Nanobody substitutions against the ubiquinol-cytochrome c reductase iron-sulfur subunit

Target sequence: MAASTTAEEPTRRDFLFVATGAMGAVATGFAVWPLISQMSPDATTRASASTDVDISNIAEGQVVTVKWRGKPVFISHRTPKEIEEAQATPESELRDPATDQSRVEKPEWLIVIGICTHLGCVPLTNDGPYAGGYFCPCHGSVYDASGRIRQGPAPYNLALPPYRFASDTKVTIG

Starting nanobody and first reference, numbered sequentially along the chain: QVQLQESGGGLVQAGGSLRLSCAASGSISSFRLMGWYRQAPGKQREFVAISGIDSTHYAGSVKGRFTISRDNAKNTVYLQMNSLEPEDTAVYYCNVEKSGKEYWGQGTQVTVSA

Structure prediction before any mutation:
């Protein structure tokens, strides 16, 4: 029987070297993945991943921007007219169908992530052809007063962050 | 089906003017939003202007030089382009949306020579 390392069997040893190298690359990828994901905010940032916002001084028709996890979040105190128009829009007219009622917990408060769903620009608040709407100047995406896409290249509505009303005057985002 | 026809493009010297038109056919009802986009070679399509029923909005690079208007009876949107610069050279596209679908024209070439 030939020794385990004879020259006449190089393809088997060559395959084992290639296979070991391939498995090593996969194992390295699995080992590196957690390190890449740790390029996210550090533990102190994660401990403050939740943000409390006092909404008592946000006037009707005003939109304020807060920062949450490095992202802009819009908090809009909607006027009755803006609410009425948002609720009246039929789902059949929407590119990304959602009722206004499904996007808010209280009609007077819209809370959305201020990142355009096209390529990630920050939309302008209280701008564009819809009262209380949003307009992304990078490529002209138009959002209504419920943050729903109405025209332009963005494929989806503005995303909703996780949030709750901690009281009548405080919203917790995160 | 909605069809859009742009016209009015051409070659013009810097500082000159052009007026683009876009007529929509295949729909009896008017559109809430009508807009203009442009695409230069090797670049992504970019927003130029949009007309709502009672409002207009412009990209910062064209504000003050371009004027969008519309004739709802003809389902036509216009773009008056003044003080043209070589950087305005692009194919200009008309865009409308109806019932969740976007419609685009075939585009009209605008070339601004130095």
């Amino acid at each position: 029987m030939a020794a385990s390392t004879t020259a006449e069997e190089p393809t088997r040893r060559d395959f084992l070297f290639v296979a070991t190298g391939a498995m090593g690359a996969v194992a390295t990828g699995f080992a590196v993945w957690p390190l890449i994901s740790q390029m996210s905010p550090d533990a102190t940032t994660r401990a403050s991943a939740s943000t409390d916002v006092d909404i008592s001084n946000i006037a009707e028709g005003q939109v304020v921007t807060v920062k949450w996890r490095g992202k802009p979040v819009f908090i809009s105190h909607r006027t009755p007219k803006e609410i009425e128009e948002a609720q009246a829009t039929p789902e059949s007219e929407l590119r990304d169908p959602a009722t206004d009622q499904s996007r808010v917990e209280k009609p007077e408060w819209l809370i959305v992530i201020g990142i355009c769903t096209h390529l990630g620009c920050v939309p302008l608040t209280n701008d564009g052809p819809y009262a209380g709407g949003y307009f992304c100047p990078c490529h002209g995406s138009v959002y209504d007063a419920s943050g729903r896409i109405r025209q332009g290249p963005a494929p989806y509505n503005l995303a909703l962050p996780p949030y709750r009303f901690a009281s009548d005057t405080k919203v917790t985002i995160g | 089906q909605v069809q859009l026809q742009e016209s009015g493009g051409g070659l013009v010297q810097a500082g000159g003017s052009l007026r683009l038109s876009c007529a929509a056919s295949g729909s009896i009802s008017s559109f809430r939003l009508m807009g203009w986009y442009r695409q230069a070679p090797g670049k992504q399509r970019e927003f130029v202007a949009i007309s709502g029923i009672d409002s207009t909005h412009y990209a910062g690079s064209v504000k003050g030089r371009f004027t969008i208007s519309r004739d709802n009876a003809k389902n036509t949107v216009y773009l008056q382009m003044n003080s043209l610069e070589p950087e305005d050279t692009a194919v200009y596209y008309c865009n409308v949306e109806k019932s969740g679908k976007e419609y685009w024209g075939q585009g009209t070439q605008v070339t601004v020579s130095a």

All structures and binding effects described here come from computation, and none has been measured.

Trial 1. What do R32W in CDR1 and G100M in CDR3 do to the binder? Prediction: The pair is disfavored by the calculation. In the reference, R32 hydrogen-bonds to target Y130 and lies against it, while G100 only grazes target E93, L94 and R95. The variant has no reliable placement on the target, so its contacts are unknown. Either bulky side chain could be hard to accommodate.

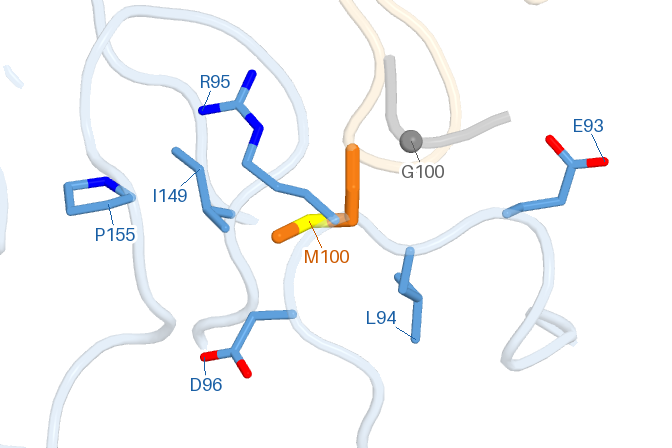
G100M laid onto the reference pose near target E93, L94 and R95, with the old side chain gray, the new one orange and target residues blue. Each close-up shows one of several predicted models, with close polar atoms joined by dashes; the description keeps to bonds found in a majority of the models.

Trial 2. How does the binder fare with R32F and L33H in CDR1 plus H57T in CDR2? Prediction: Computed binding goes down. The original side chains rest on the target: R32 on Y130, L33 on P129 and Q151, and H57 on G128. Phenylalanine cannot supply arginine's side-chain hydrogen bonds, which may matter, but the modelled complex is too uncertain to separate the substitutions.

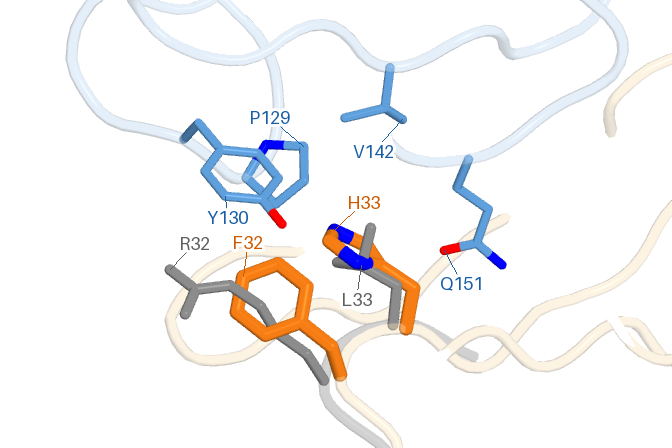
L33H and R32F laid onto the reference pose beside target P129, Y130 and Q151.

Trial 3. What follows from I50V and S55Q, both in CDR2? Prediction: The variant comes out behind. Binder I50 leans on target Q151, and S55 only brushes target P129. Valine shortens a hydrophobic contact while glutamine adds polar bulk, but no dependable pose emerges to show whether either explains the result.

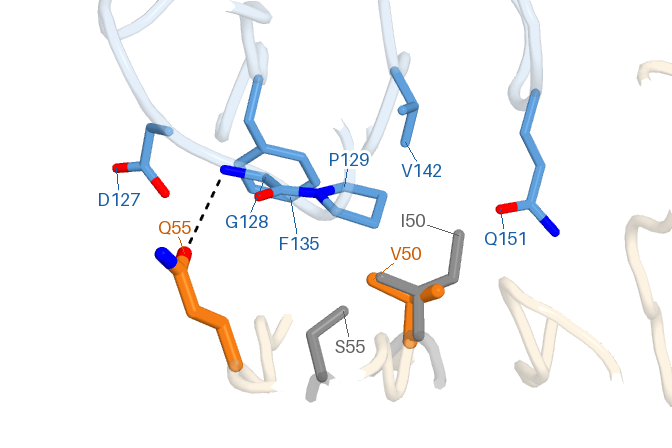
I50V and S55Q with target P129, F135 and Q151.

Trial 4. Do E97D and S99K in CDR3 change the picture? Prediction: Predicted affinity is lower. Binder E97 forms a salt bridge with target R95 and a hydrogen bond to the target Q151 backbone, while S99 skims target S92 and E93. Aspartate keeps the charge with less reach, and lysine brings positive charge near both E93 and R95. How they settle is unresolved, since the variant cannot be placed reliably.

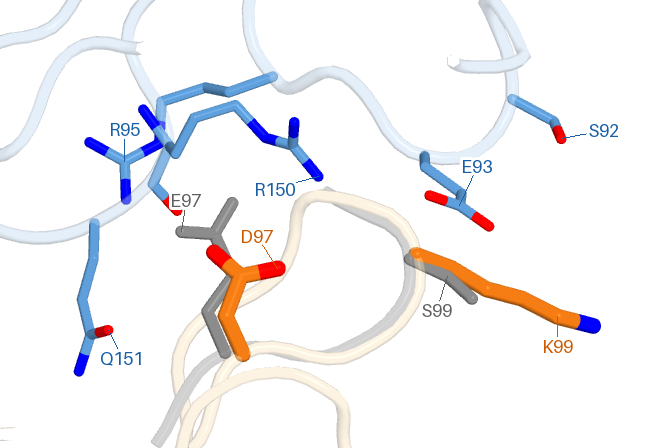
E97D and S99K near target E93, R95 and Q151.

Trial 5. What about S55Y in CDR2 with G100E and E102N in CDR3? Prediction: Together they are expected to hurt. Binder S55 and G100 make only glancing contact, but E102 lies against target R95 and pairs with its charge. Asparagine cannot keep that salt bridge. This is a plausible cost, though there are other substitutions and no trustworthy pose.

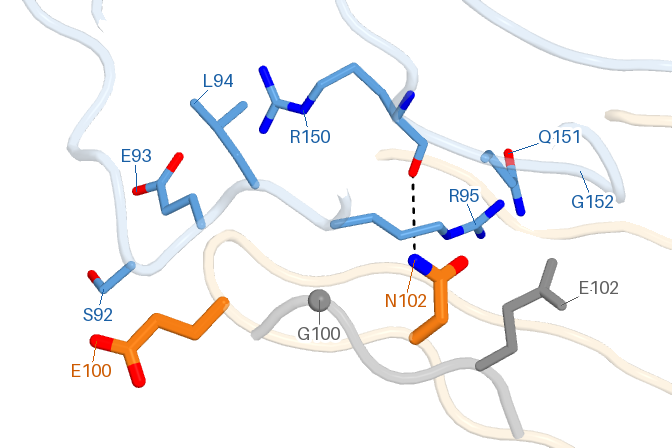
E102N and G100E near target E93, L94 and R95.

Trial 6. How do L33P in CDR1 and E97K in CDR3 compare with the reference? Prediction: They come out behind. Proline replaces the leucine lying on target P129 and Q151, and lysine reverses the charge that paired with target R95. Repulsion is a reasonable guess, but the variant's position is too uncertain to confirm it.

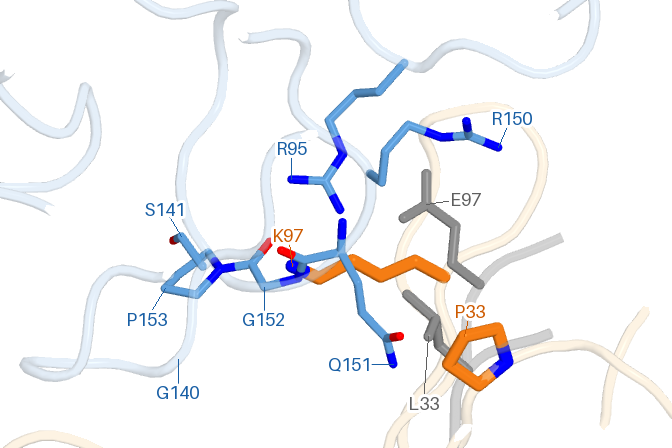
L33P and E97K laid onto the reference pose near target R95 and Q151.

Trial 7. What happens with R32H and M34W in CDR1 alongside E102D in CDR3? Prediction: Computed binding falls, and the starting design remains the reference. Histidine shortens the side chain that meets target Y130, tryptophan enlarges one that hardly reaches target Q151, and aspartate keeps the charge facing target R95. With no convincing pose, none can be singled out.

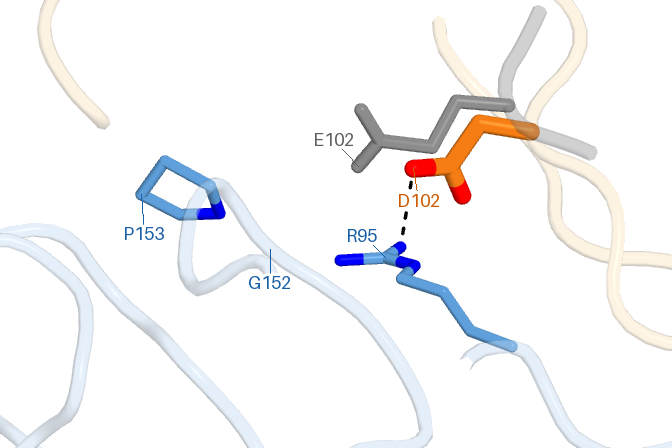
E102D beside target R95, G152 and P153.

Trial 8. What is the effect of L33T and G35P in CDR1? Prediction: The pair is strongly favored by the calculation and becomes the reference. Binder T33 keeps leucine's contact with target P129 but releases target Q151. P35 now rests on Q151, which glycine scarcely reached. In CDR2, I50 shifts from Q151 to target F135, while I53 gains contact with P129 and a backbone-to-backbone hydrogen bond with target G128. A smaller residue at 33 and a rigid ring at 35 may let CDR2 sit closer, although their separate contributions are unknown.

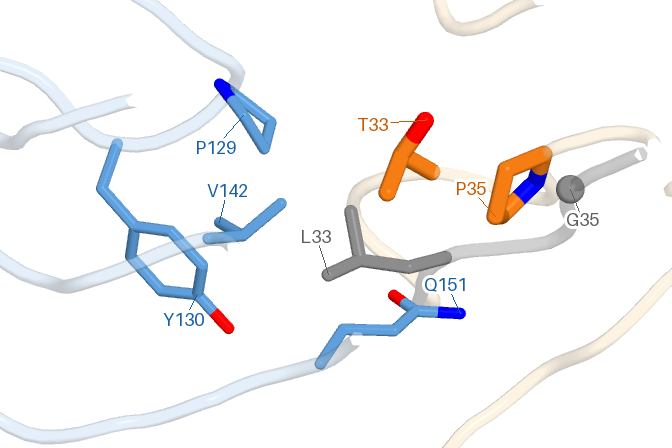
L33T and G35P with target P129, Y130 and Q151.

Trial 9. Where do T33Q in CDR1 and E97Q in CDR3 leave the binder? Prediction: Predicted affinity is much lower. Binder T33 sits on target P129, and E97 pairs with target R95 while touching target Q151. The glutamines add length at the first site and remove charge at the second. Either could matter, and the variant yields no reliable pose to decide between them.

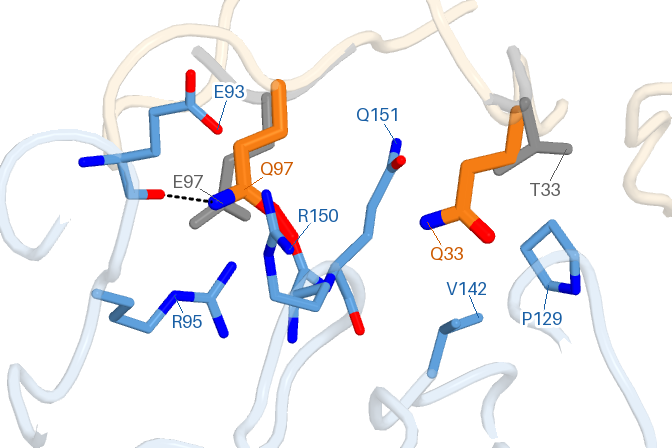
E97Q and T33Q near target R95, P129 and Q151.

Trial 10. How does the calculation treat T33V and P35I in CDR1 with S99A in CDR3? Prediction: The combination is strongly disfavored. Binder V33 extends its contacts from target P129 to Y130 and Q151, I35 still touches Q151, and A99 stays as peripheral as serine. Binder H57 gains contact with target G128, but I53 loses its backbone bond to G128 and its hold on P129 and Y130. Extra hydrophobic contact in CDR1 apparently does not make up for a loosened CDR2.

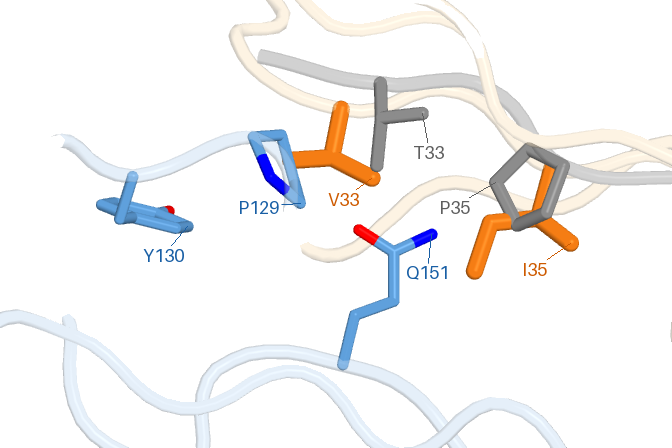
T33V and P35I beside target P129, Y130 and Q151.

Trial 11. What comes of P35I in CDR1 with S51H and G52Q in CDR2? Prediction: Computed binding drops sharply. Binder P35 rests on target Q151, while S51 and G52 lightly touch target P129, and G52 also G128. Larger side chains may crowd this loop, though the variant's placement is too doubtful to show it.

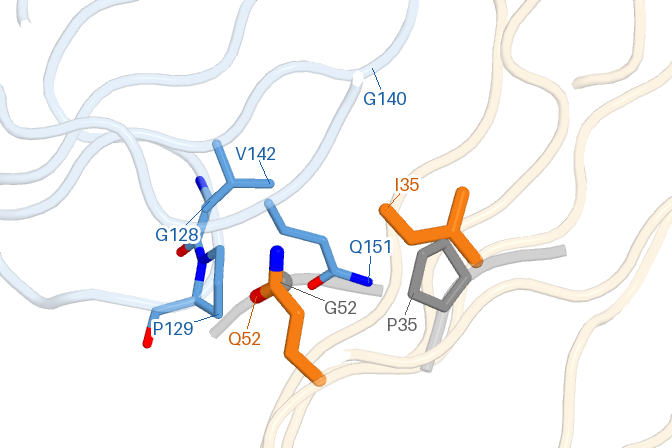
P35I and G52Q near target G128, P129 and Q151.

Trial 12. What do I53M in CDR2 and S99G and E102D in CDR3 bring? Prediction: The variant comes out ahead and becomes the reference. Binder M53 keeps isoleucine's backbone bond to target G128 and its contacts with P129, Y130 and A131, while G99 stays peripheral. D102 retains the salt bridge with target R95 and adds a hydrogen bond to the target G152 backbone. Binder R32 gains a hydrogen bond to the P129 backbone, and binder N95 loses a backbone hydrogen bond with target Q151. Binder E97 gains contact with target R150 and gives up its R95 salt bridge. The shorter acid at 102 may suit this site, but it is never tested alone and also appears in the disfavored trial 7.

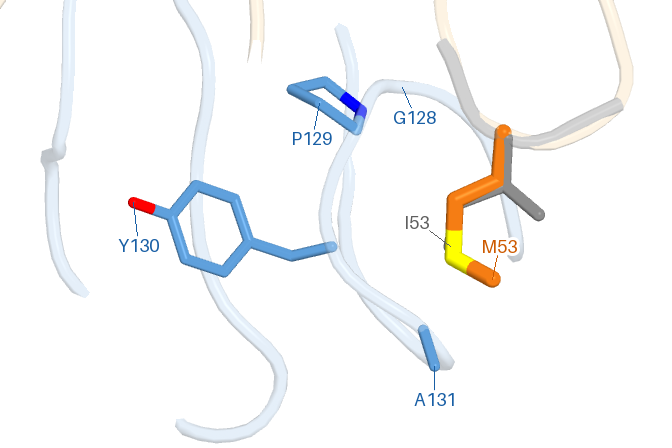
I53M against target G128, P129, Y130 and A131.

Trial 13. How do I50Q, G52T and S55H in CDR2 perform? Prediction: They are expected to hurt considerably. Binder Q50 still meets target F135, now with a polar side chain, and T52 presses on target G128 and P129, which glycine only grazed. H55 lacks serine's hydrogen bond to target D127. Binder M53 also loses its G128 backbone bond and its contacts with target Y130 and A131, suggesting that added bulk displaces the loop.

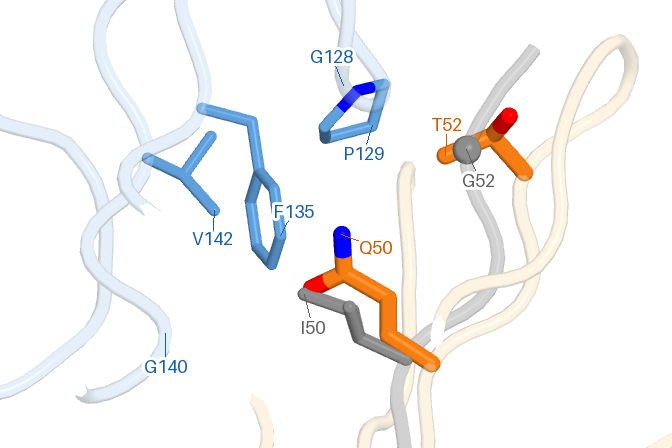
I50Q and G52T with target G128, P129 and F135.

Trial 14. What results from G52D in CDR2 with G100L and D102S in CDR3? Prediction: The variant falls far behind. In the reference, G52 lies close to target G128 and P129, G100 bonds backbone to backbone with target E93, and D102 engages target R95 and G152. Serine removes the charge, and replacing the glycines may restrict the loops. These remain inferences, as no credible pose is found.

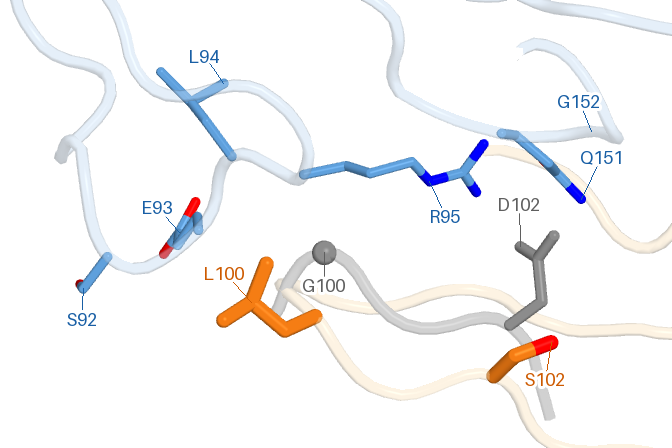
G100L and D102S near target E93, R95 and G152.

Trial 15. What is the outcome of R32K in CDR1, M53Y in CDR2 and E97D in CDR3? Prediction: Predicted affinity is far lower. Binder R32 has a salt bridge with target E85, a hydrogen bond to the P129 backbone and contact with Y130, whereas K32 holds no consistent contact. Y53 likewise loses methionine's grip on target G128 to A131, and binder S55 releases target D127. D97 trades contact with target R150 and Q151 for an R95 salt bridge, and binder H57 picks up G128. These gains seem too small to offset the losses.

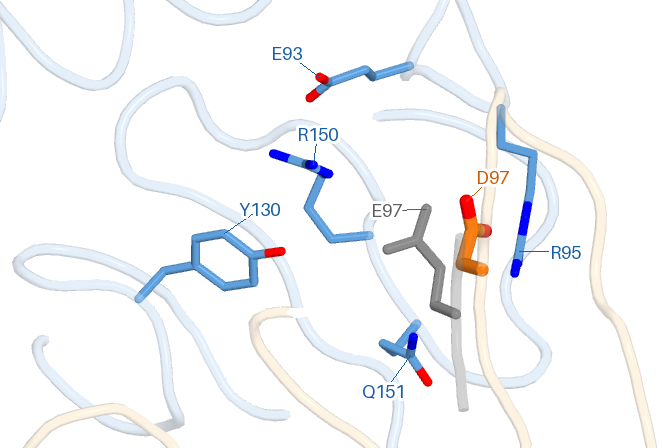
E97D near target R95, R150 and Q151.

The best design overall comes from trial 12. It carries L33T, G35P, I53M, S99G and E102D, has a confidently modelled interface, and comes out far ahead of the start in the prediction.

Final sequence: QVQLQESGGGLVQAGGSLRLSCAASGSISSFRTMPWYRQAPGKQREFVAISGMDSTHYAGSVKGRFTISRDNAKNTVYLQMNSLEPEDTAVYYCNVEKGGKDYWGQGTQVTVSA

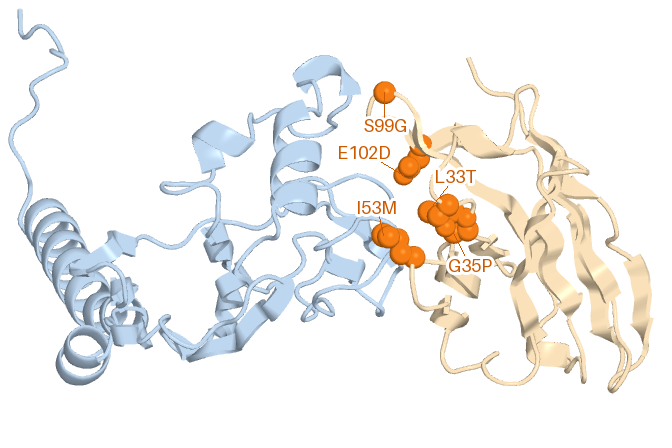
The whole final complex, with the target pale blue, the binder pale orange and side chains that differ from the start as orange spheres.

What does this target want from a binder? The predictions favor a close fit along its loop from D127 to A131. On the binder, that means arginine at 32 reaching E85, P129 and Y130, and compact threonine at 33 paired with proline at 35. Isoleucine or methionine at 53 covers the loop, with a backbone bond to G128. Glycine at 52 seems to leave room for this fit, while S55 and H57 hydrogen-bond to target D127.

Beside that loop, hydrophobic binder residues F47 and I50 cover target F135, and framework Y37 bonds to the target H139 backbone. In CDR3, the favored design has an acid at 102 for target R95, N95 and E97 against target Q151, and G100 bonded to the target E93 backbone.

The predictions disfavor combinations that replace binder R32, enlarge positions 52, 55 or 100, or remove the charge at 97 or 102, and added contacts do not rescue variants whose residue 53 loses its hold. Because every trial combines substitutions, these preferences are firmer for the combinations than for any single position.